# Shaping a minibinder against a Vibrio DUF4174 protein

The target is a DUF4174 domain-containing protein from Vibrio, possibly a single domain of it: MRILIWVLSMTTMSVLASSKSDASFLHLSEMKWQYRILLIQDRHDYQQTLTNASAEIADRHLVWFLVSPSQVVSNLAGSVPEPLQQDVRQRLSDKPVVLIGKDGGTKMREERLSLPSIFSTIDSMPMRQAEMNSKLL

The starting design is a minibinder of 86 residues: QLDKEIDKLFSKIIKKIKKDYKNNPKAYKNLKSALNFFKKKLKKKDKKITKKIYDEIMSLFEKAGDKLSLELLLYIIMNKAFGGPV

Folding the sequences together gives this model.
Amino acid sequence: MRILIWVLSMTTMSVLASSKSDASFLHLSEMKWQYRILLIQDRHDYQQTLTNASAEIADRHLVWFLVSPSQVVSNLAGSVPEPLQQDVRQRLSDKPVVLIGKDGGTKMREERLSLPSIFSTIDSMPMRQAEMNSKLL
Amino acid sequence: QLDKEIDKLFSKIIKKIKKDYKNNPKAYKNLKSALNFFKKKLKKKDKKITKKIYDEIMSLFEKAGDKLSLELLLYIIMNKAFGGPV
């Protein structure tokens, strides 16, 4: 029984490692050290803003979630699984914009989405600096 | 010399990450790449600062051994290597 559970977890991890378009995370904790996470309470037409910046978002390994009462939309491929939607809703706080680093820690809490501010904050992070340095090597 | 001891320390940290993330090769690769970068930055600091950081990390290993929280270790390295204002 335990071996079968482990094999299923390994299969899920393999899918996550192979492509962001096919990734299926059940919990935010599974995204640790792979992605930064941007949680957004959907108050304005933010989806167009996020889609327009898709290259800059992808370069920073940033997964976003737009949360409304009826749904959670993401730049992950496919629909967001129900357990992941629950994690996302629980992780949002009294601020409508939350940035989570690759270490799983909250890095920003803001009233409004500002991608320049989000990108500047990410670019100051030690792991982002390491990522940019490895592209030059 | 201190640079050699830093190399040994980071090799030990990377071995721990390989063990802890054996089932998540993407996370392991990302962390290893980051740690190699942090190692280079740590070696470029003033030697007294570098020695202090090295001793702090070694103390954590001596106290906790294999039970050392990887998140705490990475937090200390990232904070100390990139530091608050001096």
């Amino acid at each position: 029984m335990r071996i079968l559970i482990w094999v299923l977890s390994m299969t899920t991890m393999s899918v996550l490692a192979s492509s962001k378009s096919d990734a299926s995370f059940l919990h935010l904790s599974e995204m640790k050290w792979q992605y930064r996470i941007l949680l957004i309470q959907d108050r304005h037409d933010y989806q167009q803003t996020l889609t327009n910046a898709s290259a800059e978002i992808a370069d920073r390994h940033l997964v976003w979630f737009l949360v409304s009462p009826s749904q959670v939309v993401s730049n992950l491929a496919g629909s967001v699984p129900e357990p992941l939607q629950q994690d996302v809703r629980q992780r949002l706080s009294d601020k409508p914009v939350v940035l989570i680093g690759k270490d799983g820690g909250t890095k920003m809490r803001e009233e409004r989405l500002s991608l320049p501010s989000i990108f500047s904050t990410i670019d100051s992070m030690p792991m982002r600096q390491a990522e940019m340095n490895s592209k030059l090597l | 010399q201190l640079d050699k001891e830093i190399d040994k320390l980071f090799s030990k940290i990377i071995k721990k990450i390989k063990k802890d993330y054996k089932n998540n090769p993407k996370a392991y690769k990302n962390l290893k790449s980051a740690l190699n970068f942090f190692k280079k930055k740590l070696k470029k600091k003033d030697k007294k600062i570098t020695k202090k950081i090295y001793d702090e990390i070694m103390s954590l290993f001596e106290k906790a051994g294999d039970k050392l929280s990887l998140e705490l270790l990475l937090y200390i390295i990232m904070n100390k290597a990139f530091g608050g204002p001096v």

The site has two main parts, a target loop carrying Lys32, Trp33 and Gln34, and a helical stretch running from Pro126 to Asn133. At the outset, the binder's Tyr21, Leu31, Leu74 and Met78 gather around Trp33 of the loop, while its Ala34, Phe37, Phe38, Met78 and Phe82 meet the helical stretch.

Every structure and outcome here comes from computational prediction, and none from a laboratory measurement. Each variant is built on, and compared with, the best design so far, called the reference.

## Binder helices 2 and 4

F82L is predicted to be tolerated, ranking about level with the reference. In helix 4, the binder's Phe82 rests against target Pro126, which leucine only grazes. The aromatic contact seems dispensable, but removing it brings no gain, so Phe82 stays.

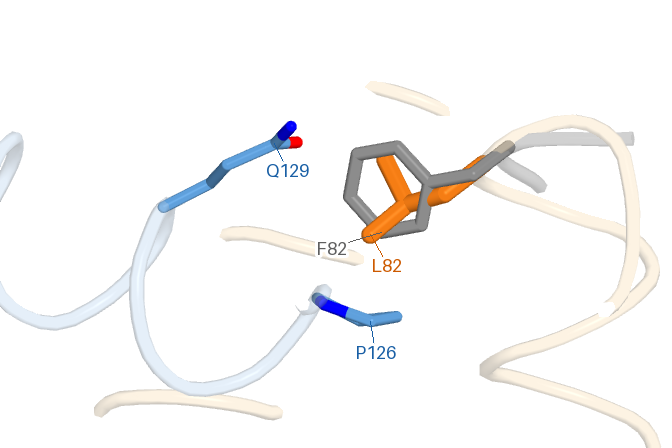
F82L beside target Pro126 and Gln129, with the old side chain in gray, the new one in orange and target residues in blue, as in all the close-ups. In every panel, a dashed line is a polar contact in that particular model; the text follows the consensus of the predictions, so the two can differ.

F37I is expected to reduce affinity sharply. From helix 2, the binder's Phe37 lies across target Gln129, Ala130 and Asn133, whereas the isoleucine variant cannot be placed reliably on the target. A shorter, branched side chain probably cannot cover this helical surface as a flat ring does.

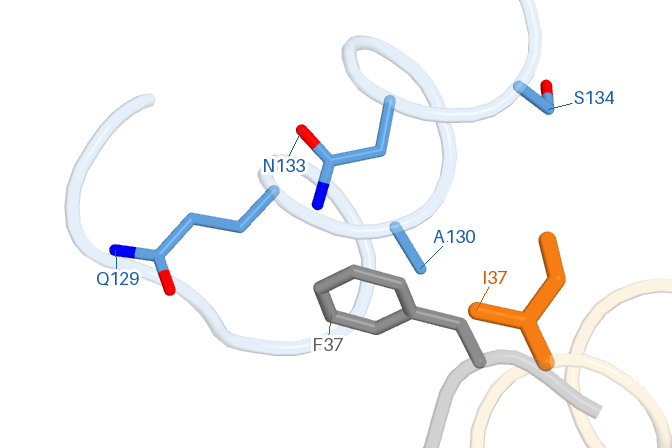
F37I with target Gln129, Ala130, Asn133 and Ser134.

F38L+E71A ranks far lower. In the reference, the binder's Phe38 contacts target Pro126 and Met127, and its Glu71, in helix 4, forms a salt bridge with target Lys32. The variant has no dependable bound structure. It gives up a ring and a charge together, so neither loss can be singled out.

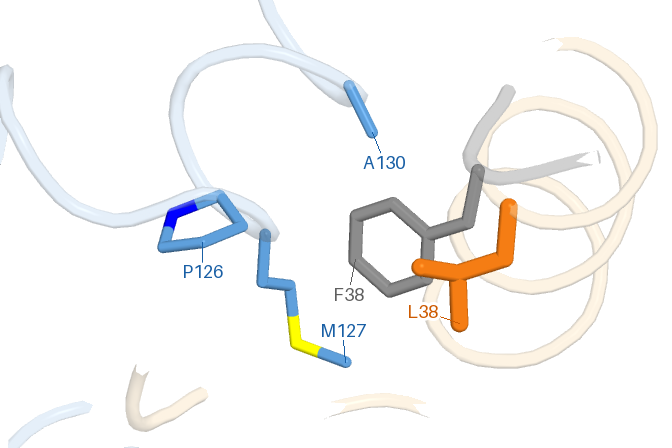
F38L with target Pro126, Met127 and Ala130.

K26Y leaves predicted binding essentially unchanged. Lysine and tyrosine at this helix 2 position both lean on target Gln34, and elsewhere the binder's Pro85 gains a contact with target Lys107. Either side chain apparently offers Gln34 an adequate surface, and the reference keeps Lys26.

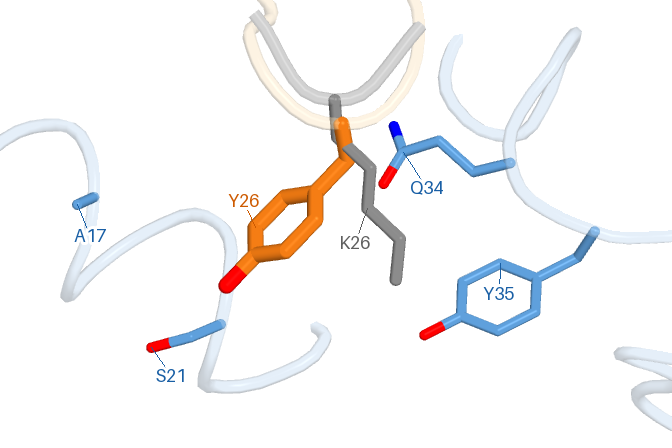
K26Y with target Ala17, Ser21, Gln34 and Tyr35.

A27M+K40M is expected to hurt. Both replacements lie in helix 2, where Ala27 skims target Lys32, Trp33 and Gln34 and Lys40 has no lasting partner on the target. Methionine might crowd the loop from position 27, but the variant's placement is too uncertain to confirm this or to clear position 40.

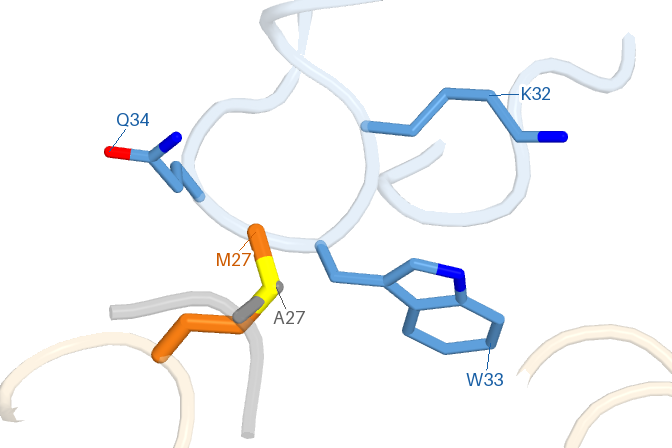
A27M with target Lys32, Trp33 and Gln34.

## Helix 2 and the C-terminal tail

F37Y+V86P is expected to enhance affinity, and it becomes the reference. The binder's Tyr37 keeps the ring's contacts with target Gln129, Ala130 and Asn133. At the end of the tail, Val86 makes no consistent contact, while Pro86 meets target Trp33, Asp103 and Met127. Proline's rigid ring may help seat the tail, though the gain belongs to the pair.

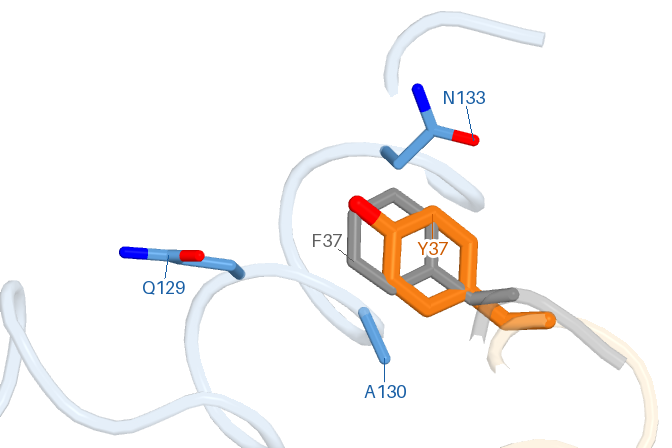
F37Y with target Gln129, Ala130 and Asn133.

With Y37D+P85K, predicted binding is much weaker. The binder's Asp37 retains target Ala130 but loses Gln129 and Asn133. In the tail, Lys85 only brushes the region of target Lys107 and Pro126, much as proline does. Trading a broad ring for a small, charged group is a plausible cause, although a lysine near Lys107 could also cost something.

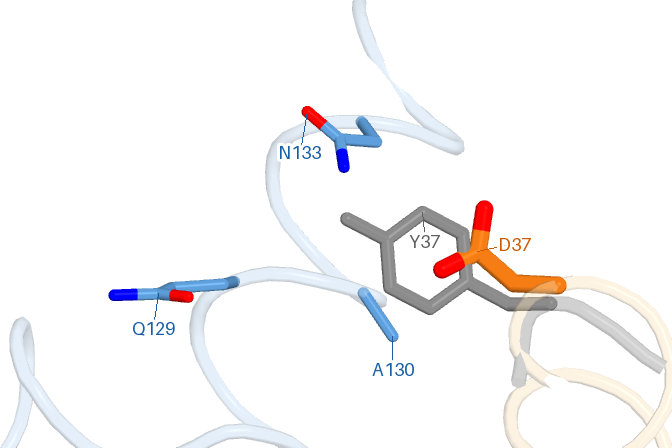
Y37D with target Gln129, Ala130 and Asn133.

L31Y is predicted to be severely damaging. The binder's Leu31, in helix 2, sits against target Trp33, and with tyrosine there no credible complex emerges. The space beside the tryptophan may be too tight for a larger, rigid ring with a polar tip.

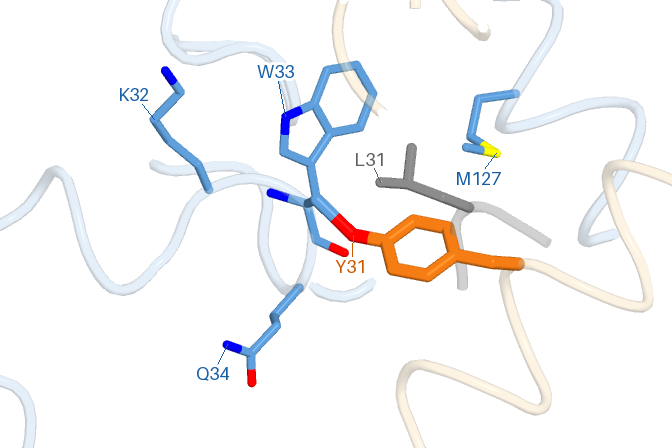
L31Y with target Lys32, Trp33, Gln34 and Met127.

A34F+F38M ranks higher and is carried forward. The binder's Ala34 reaches only target Met127, but Phe34 spans Pro126, Met127 and Ala130, the nonpolar patch that Phe38 covers in the reference. Met38, a turn along helix 2, makes no persistent target contact. In effect the ring moves to a new position, perhaps with methionine making room, though neither replacement is tested alone.

Elsewhere, the binder's Pro86 exchanges its packing against target Met127 for a hydrogen bond between their backbones, and Tyr37 loses touch with target Gln129.

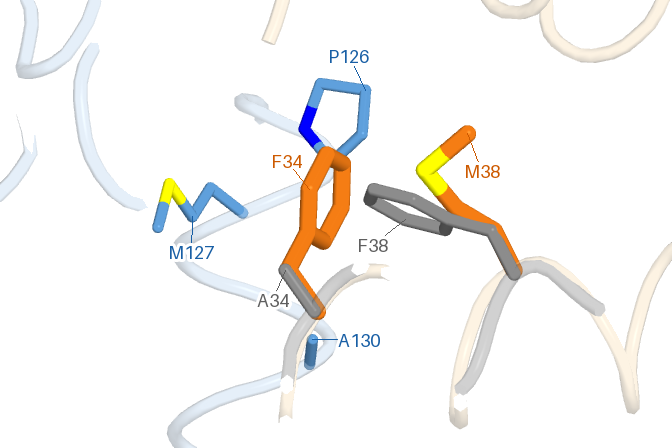
A34F+F38M with target Pro126, Met127 and Ala130.

Y37M is expected to hurt badly. The binder's Tyr37 contacts target Ala130 and Asn133, while methionine keeps Ala130 and swaps Asn133 for Ser134. Together with the isoleucine result, this suggests that hydrophobicity is not enough and that the position needs an aromatic ring.

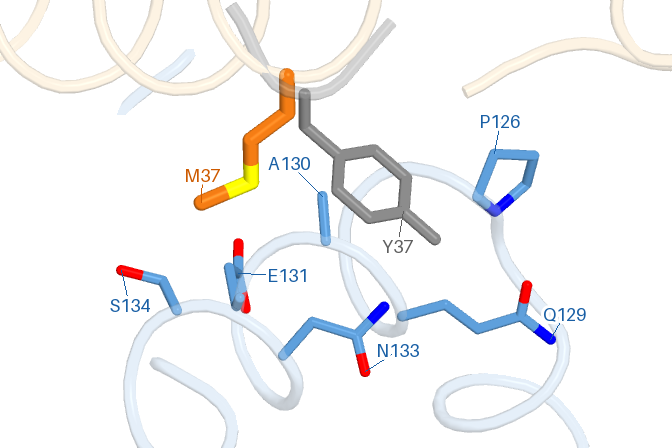
Y37M with target Pro126, Gln129, Ala130, Glu131, Asn133 and Ser134.

G84Q is predicted to be advantageous and gives the next reference. Gly84 in the binder's tail hardly reaches target Pro126, whereas glutamine settles against it. The binder's Tyr37 also regains target Gln129. The added side chain probably supplies packing surface that glycine lacks, and it may make the tail less floppy.

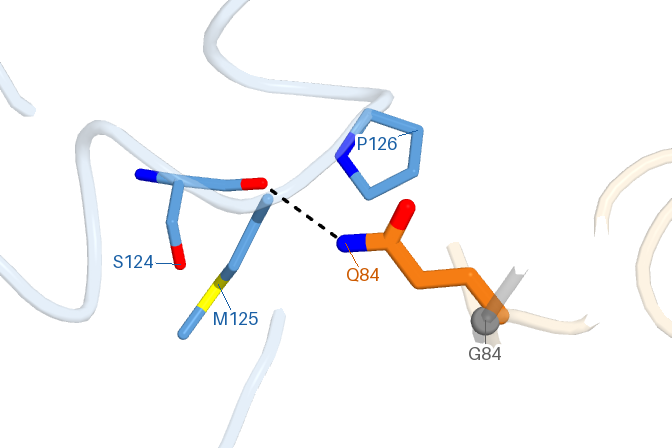
G84Q with target Ser124, Met125 and Pro126.

L31I+P86G ranks far below the reference. The binder's Ile31 still contacts target Trp33, but the tail rearranges. Gly86 hydrogen-bonds through its backbone to target Arg36 and Lys102, while Pro85 takes over the Asp103 contact and the Met127 backbone bond from Pro86. The binder's Gln84 loses target Pro126. New hydrogen bonds thus do not guarantee a better design. A looser, shifted tail may be responsible, but a poorer fit of isoleucine cannot be excluded.

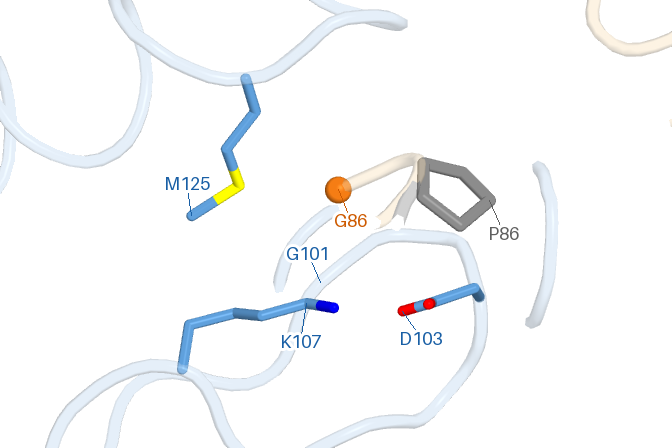
P86G with target Gly101, Asp103, Lys107 and Met125, the old binder superimposed on the new pose.

## The Trp33 loop and the facing target helix

Predicted binding is weaker for K26I+E71F. In this reference, the binder's Lys26 contacts target Gln34 and Tyr35 and hydrogen-bonds to the latter, while isoleucine keeps only Gln34. The binder's Phe71 cannot form the salt bridge with target Lys32 and just grazes that residue and Asp103. Losing either polar interaction could explain the decline.

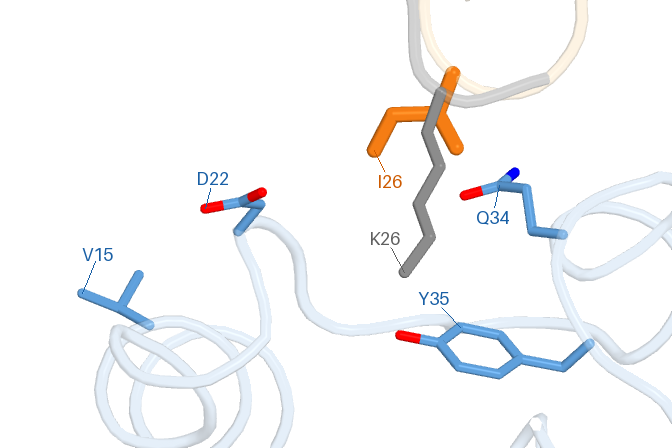
K26I with target Val15, Asp22, Gln34 and Tyr35.

Y21F+L74G is expected to reduce affinity greatly. In helix 1, the binder's Phe21 still touches target Trp33 and adds Met10, but it lacks the hydroxyl for tyrosine's hydrogen bond to Trp33. Glycine removes the Leu74 contact with the same tryptophan and may destabilize helix 4. The binder shifts on the target, plausibly because Trp33 loses polar and nonpolar support at once.

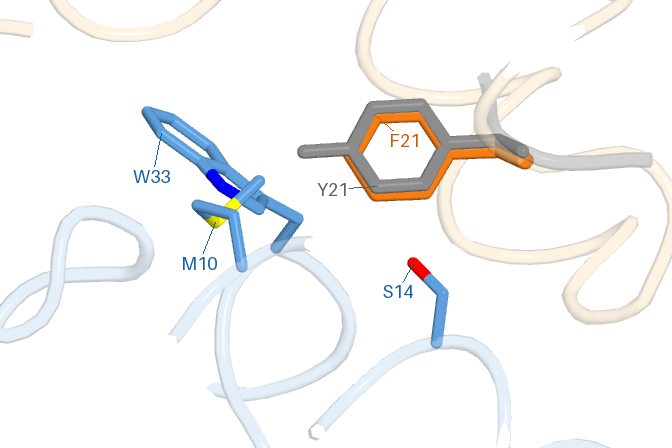
Y21F with target Met10, Ser14 and Trp33, the old binder overlaid on the new pose.

L31Y+F34M ranks much lower. The reference sets the binder's Leu31 against target Trp33 and its Phe34 against target Pro126 and Met127, but the variant yields no trustworthy binding arrangement. Since L31Y is already predicted to be highly damaging alone, this says little about methionine at position 34.

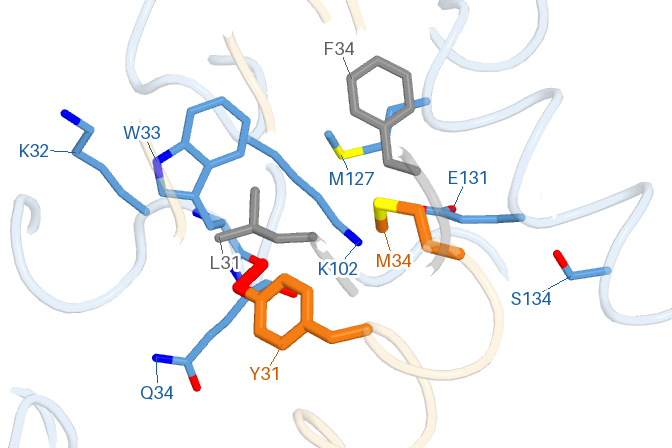
L31Y+F34M with target Lys32, Trp33, Gln34, Lys102, Met127, Glu131 and Ser134.

Y21I+M78Y is predicted to be strongly damaging. The binder's Ile21 loses the hydrogen bond to target Trp33 and scarcely reaches it. In helix 4, Met78 rests on target Pro126, while Tyr78 makes only glancing contact with Trp33 and Met127. The binder moves, and its Pro86 loses the backbone bond to target Met127. Shrinking one side chain while enlarging another probably upsets the fit, with their shares unresolved.

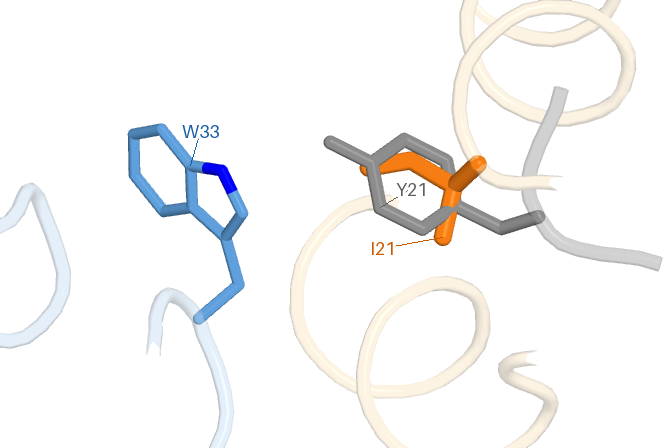
Y21I with target Trp33.

S33I is expected to help and becomes the reference. The binder's Ser33, in helix 2, has no regular contact with the target, whereas isoleucine reaches target Ala130. A larger nonpolar side chain likely covers more of that exposed methyl group, alongside the binder's Tyr37.

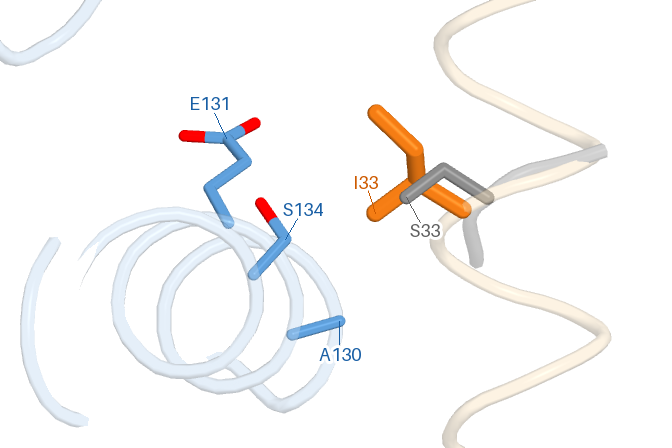
S33I with target Ala130, Glu131 and Ser134.

## What the target wants from a binder

The best design carries S33I+A34F+F37Y+F38M+G84Q+V86P. It ranks far higher than the start, and its interface is predicted with confidence.

Its sequence is: QLDKEIDKLFSKIIKKIKKDYKNNPKAYKNLKIFLNYMKKKLKKKDKKITKKIYDEIMSLFEKAGDKLSLELLLYIIMNKAFGQPP

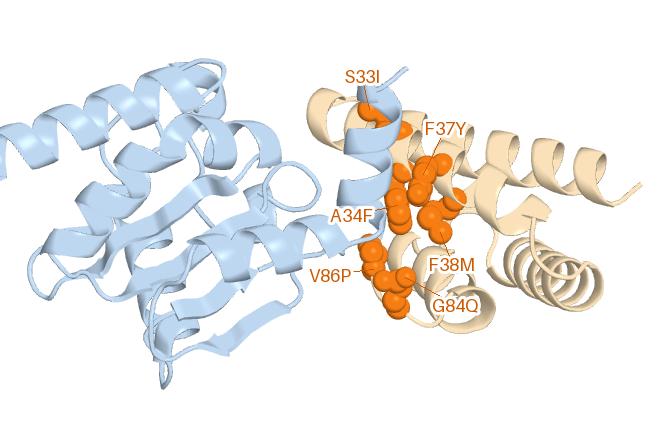
The final complex, with the target in pale blue, the binder in pale orange and the side chains that differ from the start as orange spheres.

At target Trp33, the predictions favor keeping a close-fitting surround of the binder's Leu31, Leu70 and Leu74, with hydrogen bonds from Tyr21 to that residue and from Asn30 to its backbone. Nearby, the binder's Glu71 pairs with target Lys32, and Lys26 bonds to target Tyr35, although tyrosine at position 26 is tolerated in the starting design. Support for Tyr21, Glu71 and Leu74 comes only from paired replacements, and Asn30 and Leu70 are untested.

Along the target helix, the predictions favor an aromatic ring at binder position 37 over Gln129, Ala130 and Asn133, with Ile33 also covering Ala130. Target Pro126 and Met127 suit the binder's Phe34, introduced together with Met38, while Met78 and Gln84 add packing around Pro126. The favored tail ends in Pro86, lying against target Asp103 and bonded to the Met127 backbone.

The clearest things to avoid, by these predictions, are a nonaromatic side chain at binder position 37 and tyrosine at position 31. Paired variants also caution against glycine at positions 74 and 86, and against stripping away the polar contacts around the target's Trp33 loop.